Q: The target is a phage ABA sandwich domain-containing protein from a Verrucomicrobiota bacterium: MKETLHQWLARRTQLPGVLACGVRYPDKTSFTQTWSADFPAQALDNALRCMSDAFQVLKINFFPHERARWVYEHAFLYCARRDDGICLGIFTAKDPQTFDAAAVEYLVEEFRLLDNATPKQEAKA

The starting binder is a nanobody, numbered sequentially along its chain: EVQLQASGGGLVQAGGSLRLSCAASRSLLDFNLLGWYRQAPGKQRELVASINRKDRTAYPDSVKGRFAISRDNAENTVYLQMNSLKPEDTAVYYCNTLGYDFEEFWGQGTQVTVSS

Here is the predicted structure of the unmutated complex.
């Protein structure tokens, strides 16, 4: 089955306990998808911006990170940054009986290794 | 359509080594990611190794330092070198490709059994 990056991400993140996901691009545009009223699009975009900025600050200060998990009061945010600067965020419930951390971590790793994936590559289909 | 043929599994003693091979019916350069996965009875399939077109690799902590993914583009073959094998590495191992259009193809599994 052929897909765009956004279609693939929206499909792959439909997992138990996943509340929302998003991608932020180096041109500061973003894609967001939410399944929870607690994660409206503006709040997701703000979190993705903060996530992207944090990775950049750490890189500039010689503490490069490729992945992180941020802990919020009612959610986890699994984060990844690609070499091309595209950042992924996946918001999950915190109760381990409601989400599969291994499945989320696998998806984050797969996303990080994608080569040459850009928003414009998807549009050429 | 892509066909993937995985081979090289078998029975090996703990501490031993095996090399798995996965022959593809198309150029490996057509794919974004190449990977090896494994599934033990009663467990979910898990990532073992991935490699992209720029030869960047990723491994879970459970195999890092012991397993190495590689490829031969001229032979359209992906390899998994497995060293210092442990009984917990016993599983069916599968190779996989992910296209730039996000289409996935899976090989048939090859059984690896590590005896204590």
């Amino acid at each position: 089955m052929k897909e765009t990056l956004h279609q693939w991400l929206a499909r792959r993140t439909q997992l138990p306990g996943v509340l929302a996901c998003g991608v932020r691009y180096p041109d500061k545009t973003s894609f967001t998808q939410t399944w929870s009223a607690d994660f409206p699009a503006q709040a997701l975009d703000n979190a993705l911006r903060c996530m992207s900025d944090a990775f950049q600050v750490l890189k500039i200060n010689f503490f490069p990170h490729e992945r992180a998990r941020w802990v919020y009061e009612h959610a986890f945010l699994y984060c990844a940054r690609r070499d091309d600067g595209i950042c992924l965020g996946i918001f999950t419930a915190k109760d381990p009986q409601t989400f599969d951390a291994a499945a989320v971590e696998y998806l984050v790793e797969e996303f990080r290794l994608l080569d040459n994936a850009t928003p414009k590559q998807e549009a050429k289909a | 359509e892509v066909q993937l043929q995985a081979s090289g599994g078998g029975l090996v003693q703990a501490g031993g080594s095996l090399r798995l091979s996965c022959a593809a019916s198309r150029s490996l350069l057509d794919f974004n990611l190449l990977g090896w996965y494994r599934q033990a009875p009663g467990k979910q399939r898990e990532l073992v190794a991935s490699i992209n077109r720029k030869d960047r690799t990723a491994y879970p902590d459970s195999v890092k330092g012991r397993f190495a993914i590689s490829r031969d583009n001229a032979e359209n073959t992906v390899y998994l070198q497995m060293n210092s094998l442990k009984p917990e590495d016993t599983a069916v191992y599968y190779c996989n490709t992910l296209g730039y259009d996000f289409e996935e193809f899976w090989g048939q599994g090859t059984q690896v059994t590590v005896s204590s």

How does it sit?

A: In CDR3, Phe102 nestles against target Glu3, Thr4, Leu5, Trp8 and Leu114. In CDR1, Leu33 covers target Glu110, Leu113 and Leu114, while CDR2's Arg56 pairs with target Asp83. All structures and outcomes here are computed, not measured, and may be mistaken.

Q: Binder serine 50 to leucine and lysine 54 to histidine replace residues grazing target Leu113 and Asp115, respectively. How does this mutant fare?

A: Better, by prediction, so it becomes the parent sequence. Leu50 packs against target Glu110 and Leu113, His54 hydrogen-bonds to target Asp115, and binder Tyr37 and Glu46 gain hydrogen bonds too. Either mutation could help by tightening a loose contact.

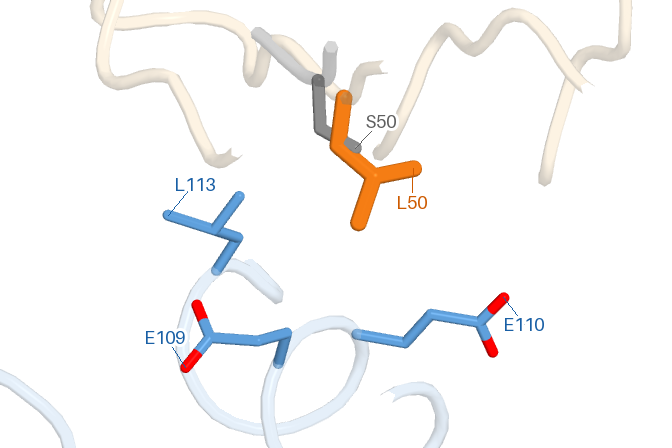
Serine 50 to leucine, old side chain gray and new orange, with target Glu109, Glu110 and Leu113 in blue. These views use one predicted model apiece and draw its polar contacts as dashes; the text counts only contacts that most of the models share.

Q: Aspartate 30 to asparagine changes a residue without steady contact, and leucine 98 to glutamate one brushing target Trp8 and Leu114. Gain, loss, or wash?

A: A predicted loss. Asn30 only skims target Gln121 and Glu122. Glu98 puts a charge beside the same hydrophobic pair, which may be the cost.

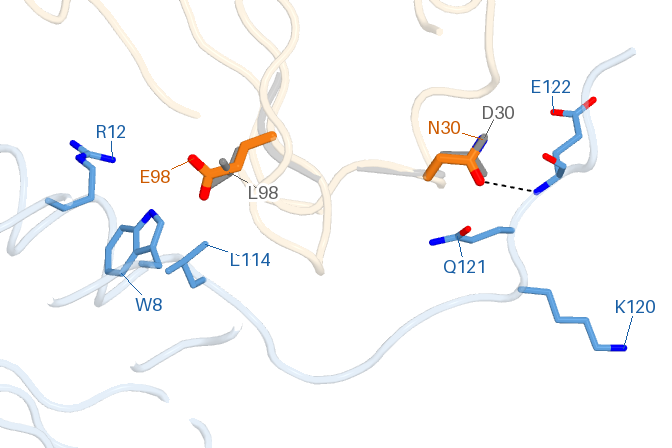
Leucine 98 to glutamate and aspartate 30 to asparagine, with target Trp8, Leu114, Gln121 and Glu122.

Q: How would you label arginine 26 to tryptophan with alanine 58 to arginine? Arg26 has no steady partner, and Ala58 lightly touches target Glu109, Arg112 and Leu113.

A: Neutral for predicted binding, so the parent sequence stays. Trp26 finds no partner either. Arg58 forms a salt bridge with target Glu109, perhaps offset by repulsion from target Arg112.

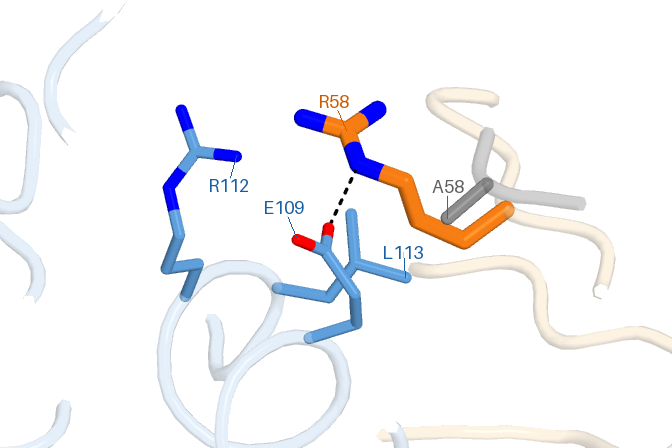
Alanine 58 to arginine, with target Glu109, Arg112 and Leu113.

Q: Would aspartate 101 to tryptophan with phenylalanine 102 to tyrosine be preferred? Asp101 lies against target Lys2 and bonds backbone to backbone with target Glu3; Phe102 occupies the patch around target Trp8.

A: Yes, it is predicted to bind better, and both mutations carry forward. Those contacts persist, and Tyr102 adds a hydrogen bond to target Arg82. The added hydroxyl or tryptophan's broader surface could be responsible.

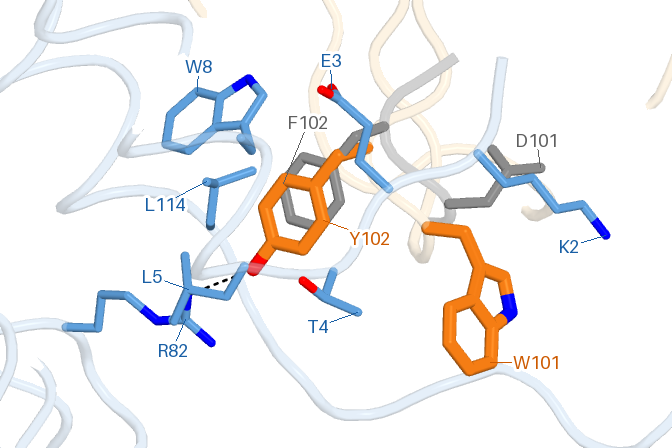
Phenylalanine 102 to tyrosine and aspartate 101 to tryptophan, with target Lys2, Glu3, Trp8 and Arg82.

Q: How does arginine 53 to isoleucine with glutamate 104 to aspartate fare? Arg53 grazes target Asp115 and Thr118, and Glu104 grazes target Arg11.

A: Far worse in the prediction, with no reliable placement to interpret. Both original residues lie near opposite charges, so weakened electrostatic attraction is one possibility.

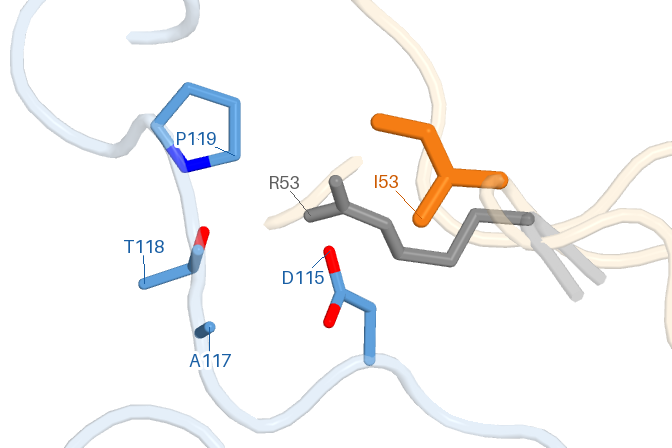
Arginine 53 to isoleucine, with target Asp115, Ala117 and Thr118.

Q: Leucine 33 to tyrosine and tyrosine 100 to lysine: gain, loss, or wash? Leu33 covers target Glu110, Leu113 and Leu114; Tyr100 rests on target Ala117, Thr118 and Pro119.

A: A computed loss. Tyr33 gives up target Leu113, and Lys100 holds nothing steadily. Reduced hydrophobic packing at either site could explain it.

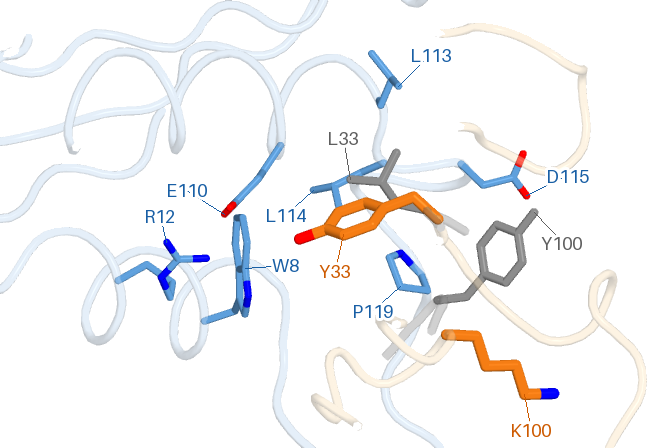
Leucine 33 to tyrosine and tyrosine 100 to lysine, with target Glu110, Leu113, Leu114 and Pro119.

Q: Take leucine 29 to valine, tryptophan 101 to isoleucine, tyrosine 102 to tryptophan and glutamate 103 to valine. Leu29 has no steady partner, the aromatics cover the target's N-terminal stretch, and Glu103 brushes target Met1 and Lys2. Your label?

A: A large predicted loss, without a dependable bound structure. Trp102 may be too bulky for its site, but the mutations cannot be separated.

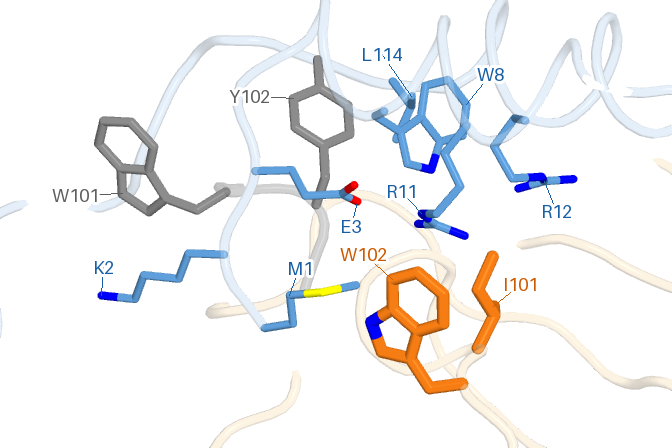
Tyrosine 102 to tryptophan and tryptophan 101 to isoleucine, overlaid on the parent's pose, with target Lys2, Glu3 and Trp8.

Q: Consider asparagine 32 to arginine, arginine 56 to lysine, asparagine 96 to tyrosine and tyrosine 100 to leucine. Asn32 contacts target Leu114 and Asp115, Arg56 pairs with target Glu66 and Asp83, Asn96 lacks steady contact, and Tyr100 covers target Ala117 through Pro119. Is this mutant preferred?

A: Yes, modelled binding improves, making this the parent sequence. Arg32 keeps a hydrogen bond to target Asp115's backbone and adds a salt bridge to target Glu122. Tyr96 packs against target Glu110 and hydrogen-bonds to it. Lys56 retains both salt bridges, and Leu100 still meets target Pro119. The longer reach at binder positions 32 and 96 plausibly helps, though neither is isolated.

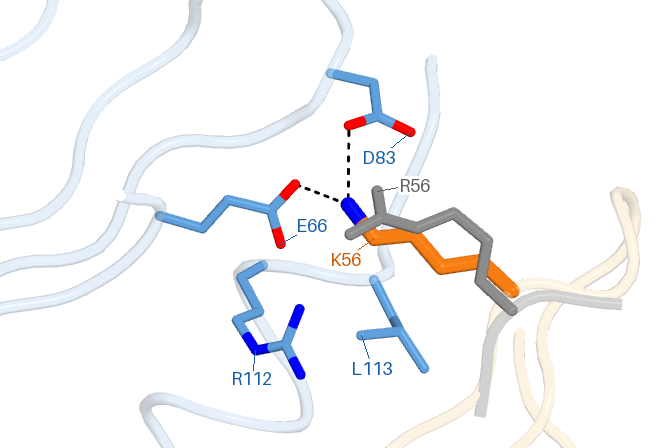
Arginine 56 to lysine, with target Glu66, Asp83 and Arg112.

Q: How does threonine 57 to isoleucine with alanine 58 to leucine compare? Thr57 skims target Arg112 and Leu113, and Ala58 now sits against the latter.

A: It is predicted to fare far worse. Ile57 makes little contact. Leu58 packs against target Glu109 and Leu113, while binder Leu47 and Leu50 lose that glutamate, suggesting that added bulk displaces neighbours.

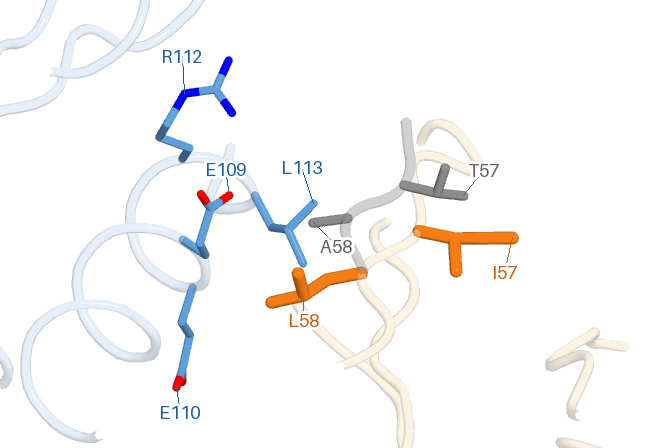
Alanine 58 to leucine and threonine 57 to isoleucine, with target Glu109, Arg112 and Leu113.

Q: Gain, loss, or wash for leucine 33 to tyrosine with leucine 50 to isoleucine? Leu33 meets target Glu110, Leu113 and Leu114; Leu50 meets target Glu109 and Glu110.

A: A large computed loss. Tyr33 hydrogen-bonds to target Glu110 but again loses target Leu113. Ile50 trades target Glu109 for Leu113, and binder His54 loses its hydrogen bond. Shape may matter more here than an added polar contact.

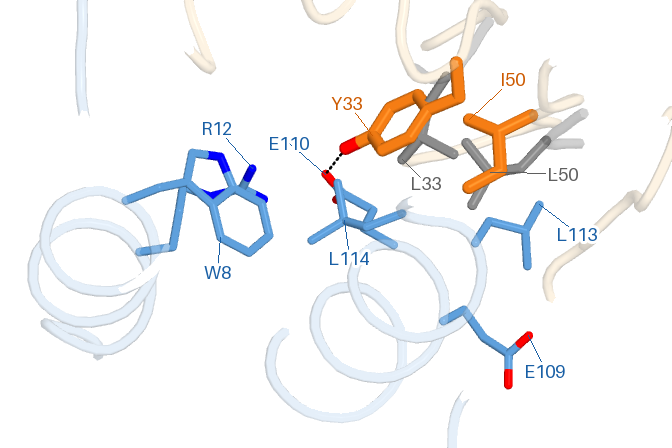
Leucine 33 to tyrosine and leucine 50 to isoleucine, with target Glu109, Glu110 and Leu113.

Q: Starting from those same leucine contacts, what label fits leucine 33 to isoleucine with leucine 50 to serine?

A: A large loss in predicted binding. Ile33 keeps the same partners, whereas Ser50 scarcely reaches target Leu113. Lost packing at binder position 50 seems the likelier cause.

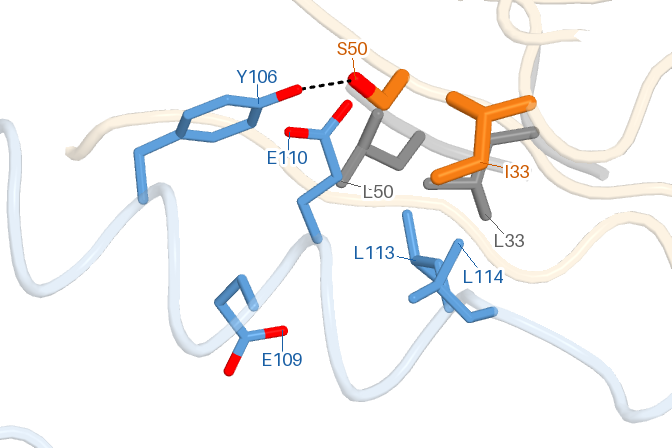
Leucine 33 to isoleucine and leucine 50 to serine, with target Glu109, Glu110, Leu113 and Leu114.

Q: Would histidine 54 to arginine with threonine 57 to valine beat the parent sequence? His54 hydrogen-bonds to target Asp115; Thr57 grazes target Arg112 and Leu113.

A: No, neither is expected to bind better, so the parent stays. Val57 keeps the light contacts, and Arg54 only brushes target Asp115, suggesting that the hydrogen bond is dispensable or that charge attraction compensates.

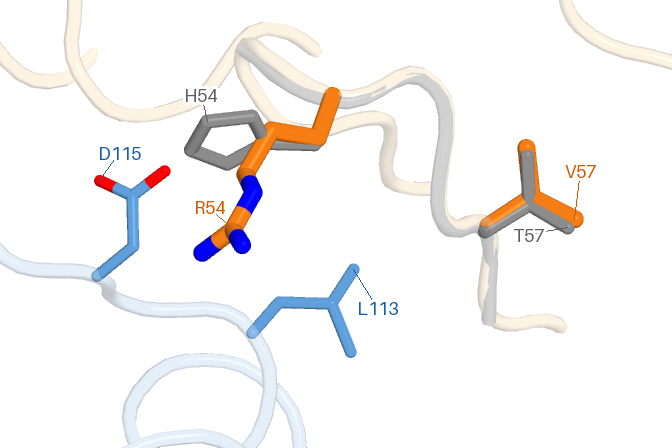
Histidine 54 to arginine and threonine 57 to valine, with target Leu113 and Asp115.

Q: Threonine 57 to serine alters that same grazing residue, and tyrosine 96 to aspartate a partner of target Glu110. Together, gain, loss, or wash?

A: A modelled loss. Ser57 stays marginal, Asp96 has no steady contact, and binder Glu104 loses its salt bridge to target Arg11. A short, acidic side chain probably suits the target's glutamate poorly.

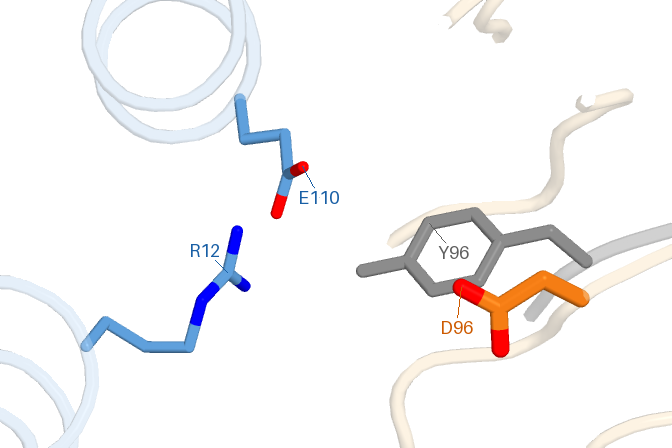
Tyrosine 96 to aspartate, with target Arg12 and Glu110.

Q: How would you classify leucine 28 to tyrosine with threonine 57 to valine? Leu28 lacks a steady partner; Thr57 skims target Arg112 and Leu113.

A: Predicted neutral, and neither mutation is kept. Contacts are unchanged, presumably because both positions are peripheral.

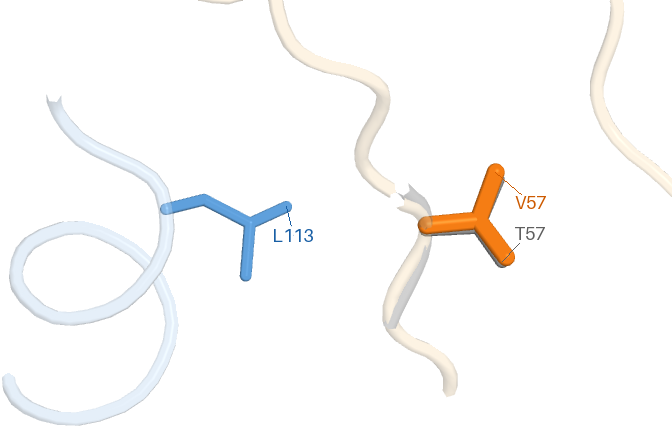
Threonine 57 to valine, with target Leu113.

Q: How does tyrosine 96 to serine with tyrosine 102 to histidine fare? Tyr96 holds target Glu110, and Tyr102 fills the patch around target Leu5 and Trp8.

A: Far worse, by prediction, and no trustworthy pose emerges. Smaller, more polar side chains may weaken both anchors at once.

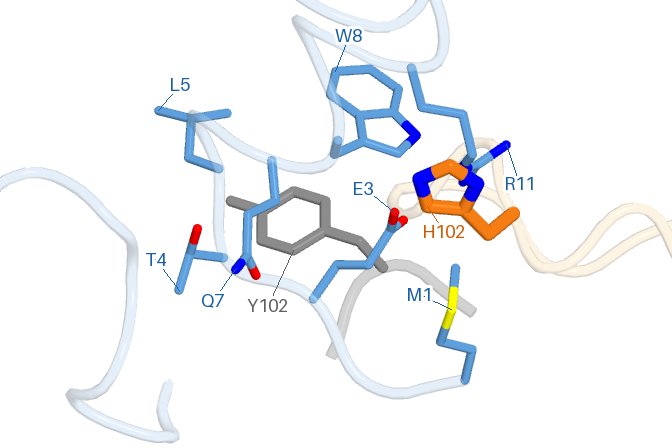
Tyrosine 102 to histidine, overlaid on the parent's pose, with target Glu3, Leu5 and Trp8.

Q: Would arginine 53 to glutamine with lysine 56 to tyrosine be preferred? Arg53 rests on target Ala117, and Lys56 bridges target Glu66 and Asp83.

A: No, the parent sequence is predicted to bind far better. Both replacements make only glancing contact, and the salt bridges vanish. Removing positive charge near an acidic surface is the likely cost.

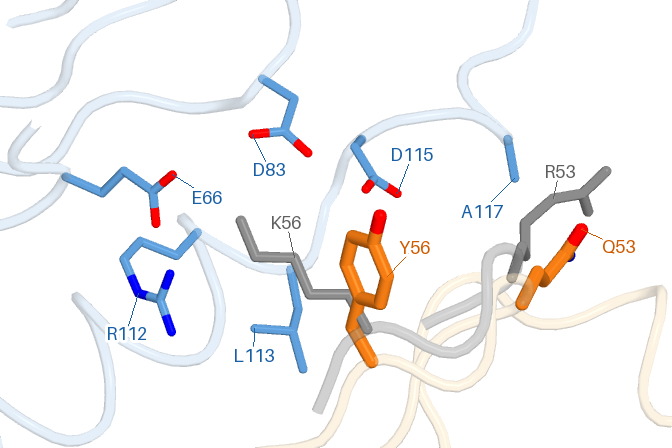
Lysine 56 to tyrosine and arginine 53 to glutamine, with target Glu66, Asp83 and Ala117.

Q: Which design comes out best overall?

A: The nanobody carrying Arg32, Leu50, His54, Lys56, Tyr96, Leu100, Trp101 and Tyr102, which has a confidently modelled interface and is predicted to bind far better than the start: EVQLQASGGGLVQAGGSLRLSCAASRSLLDFRLLGWYRQAPGKQRELVALINRHDKTAYPDSVKGRFAISRDNAENTVYLQMNSLKPEDTAVYYCYTLGLWYEEFWGQGTQVTVSS

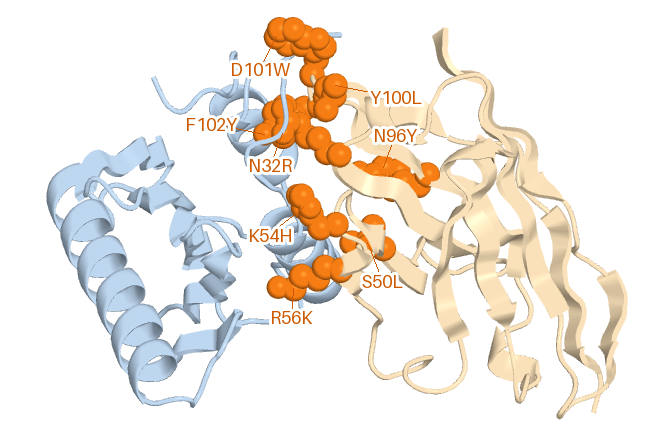
The final complex, target pale blue and binder pale orange, with side chains that differ from the start as orange spheres.

Q: What does this target want from a binder?

A: The predictions favor leucines at binder positions 33 and 50 against the target surface from Glu109 to Leu114, and a tyrosine at 96 reaching target Glu110. They favor binder Trp101 and Tyr102 along the target's N-terminal stretch, and positive side chains at binder positions 32 and 56, facing target Glu122 and the Glu66–Asp83 pair, respectively. Binder Arg53 and Glu104 also look worth keeping, the latter pairing with target Arg11 and Arg12.

Because the mutations come in groups, individual preferences remain inferences. On the binder, the predictions argue against acids at 96 or 98, tyrosine at 33, serine at 50, enlarging 57 and 58 together, and stripping the positive charges from 53 and 56.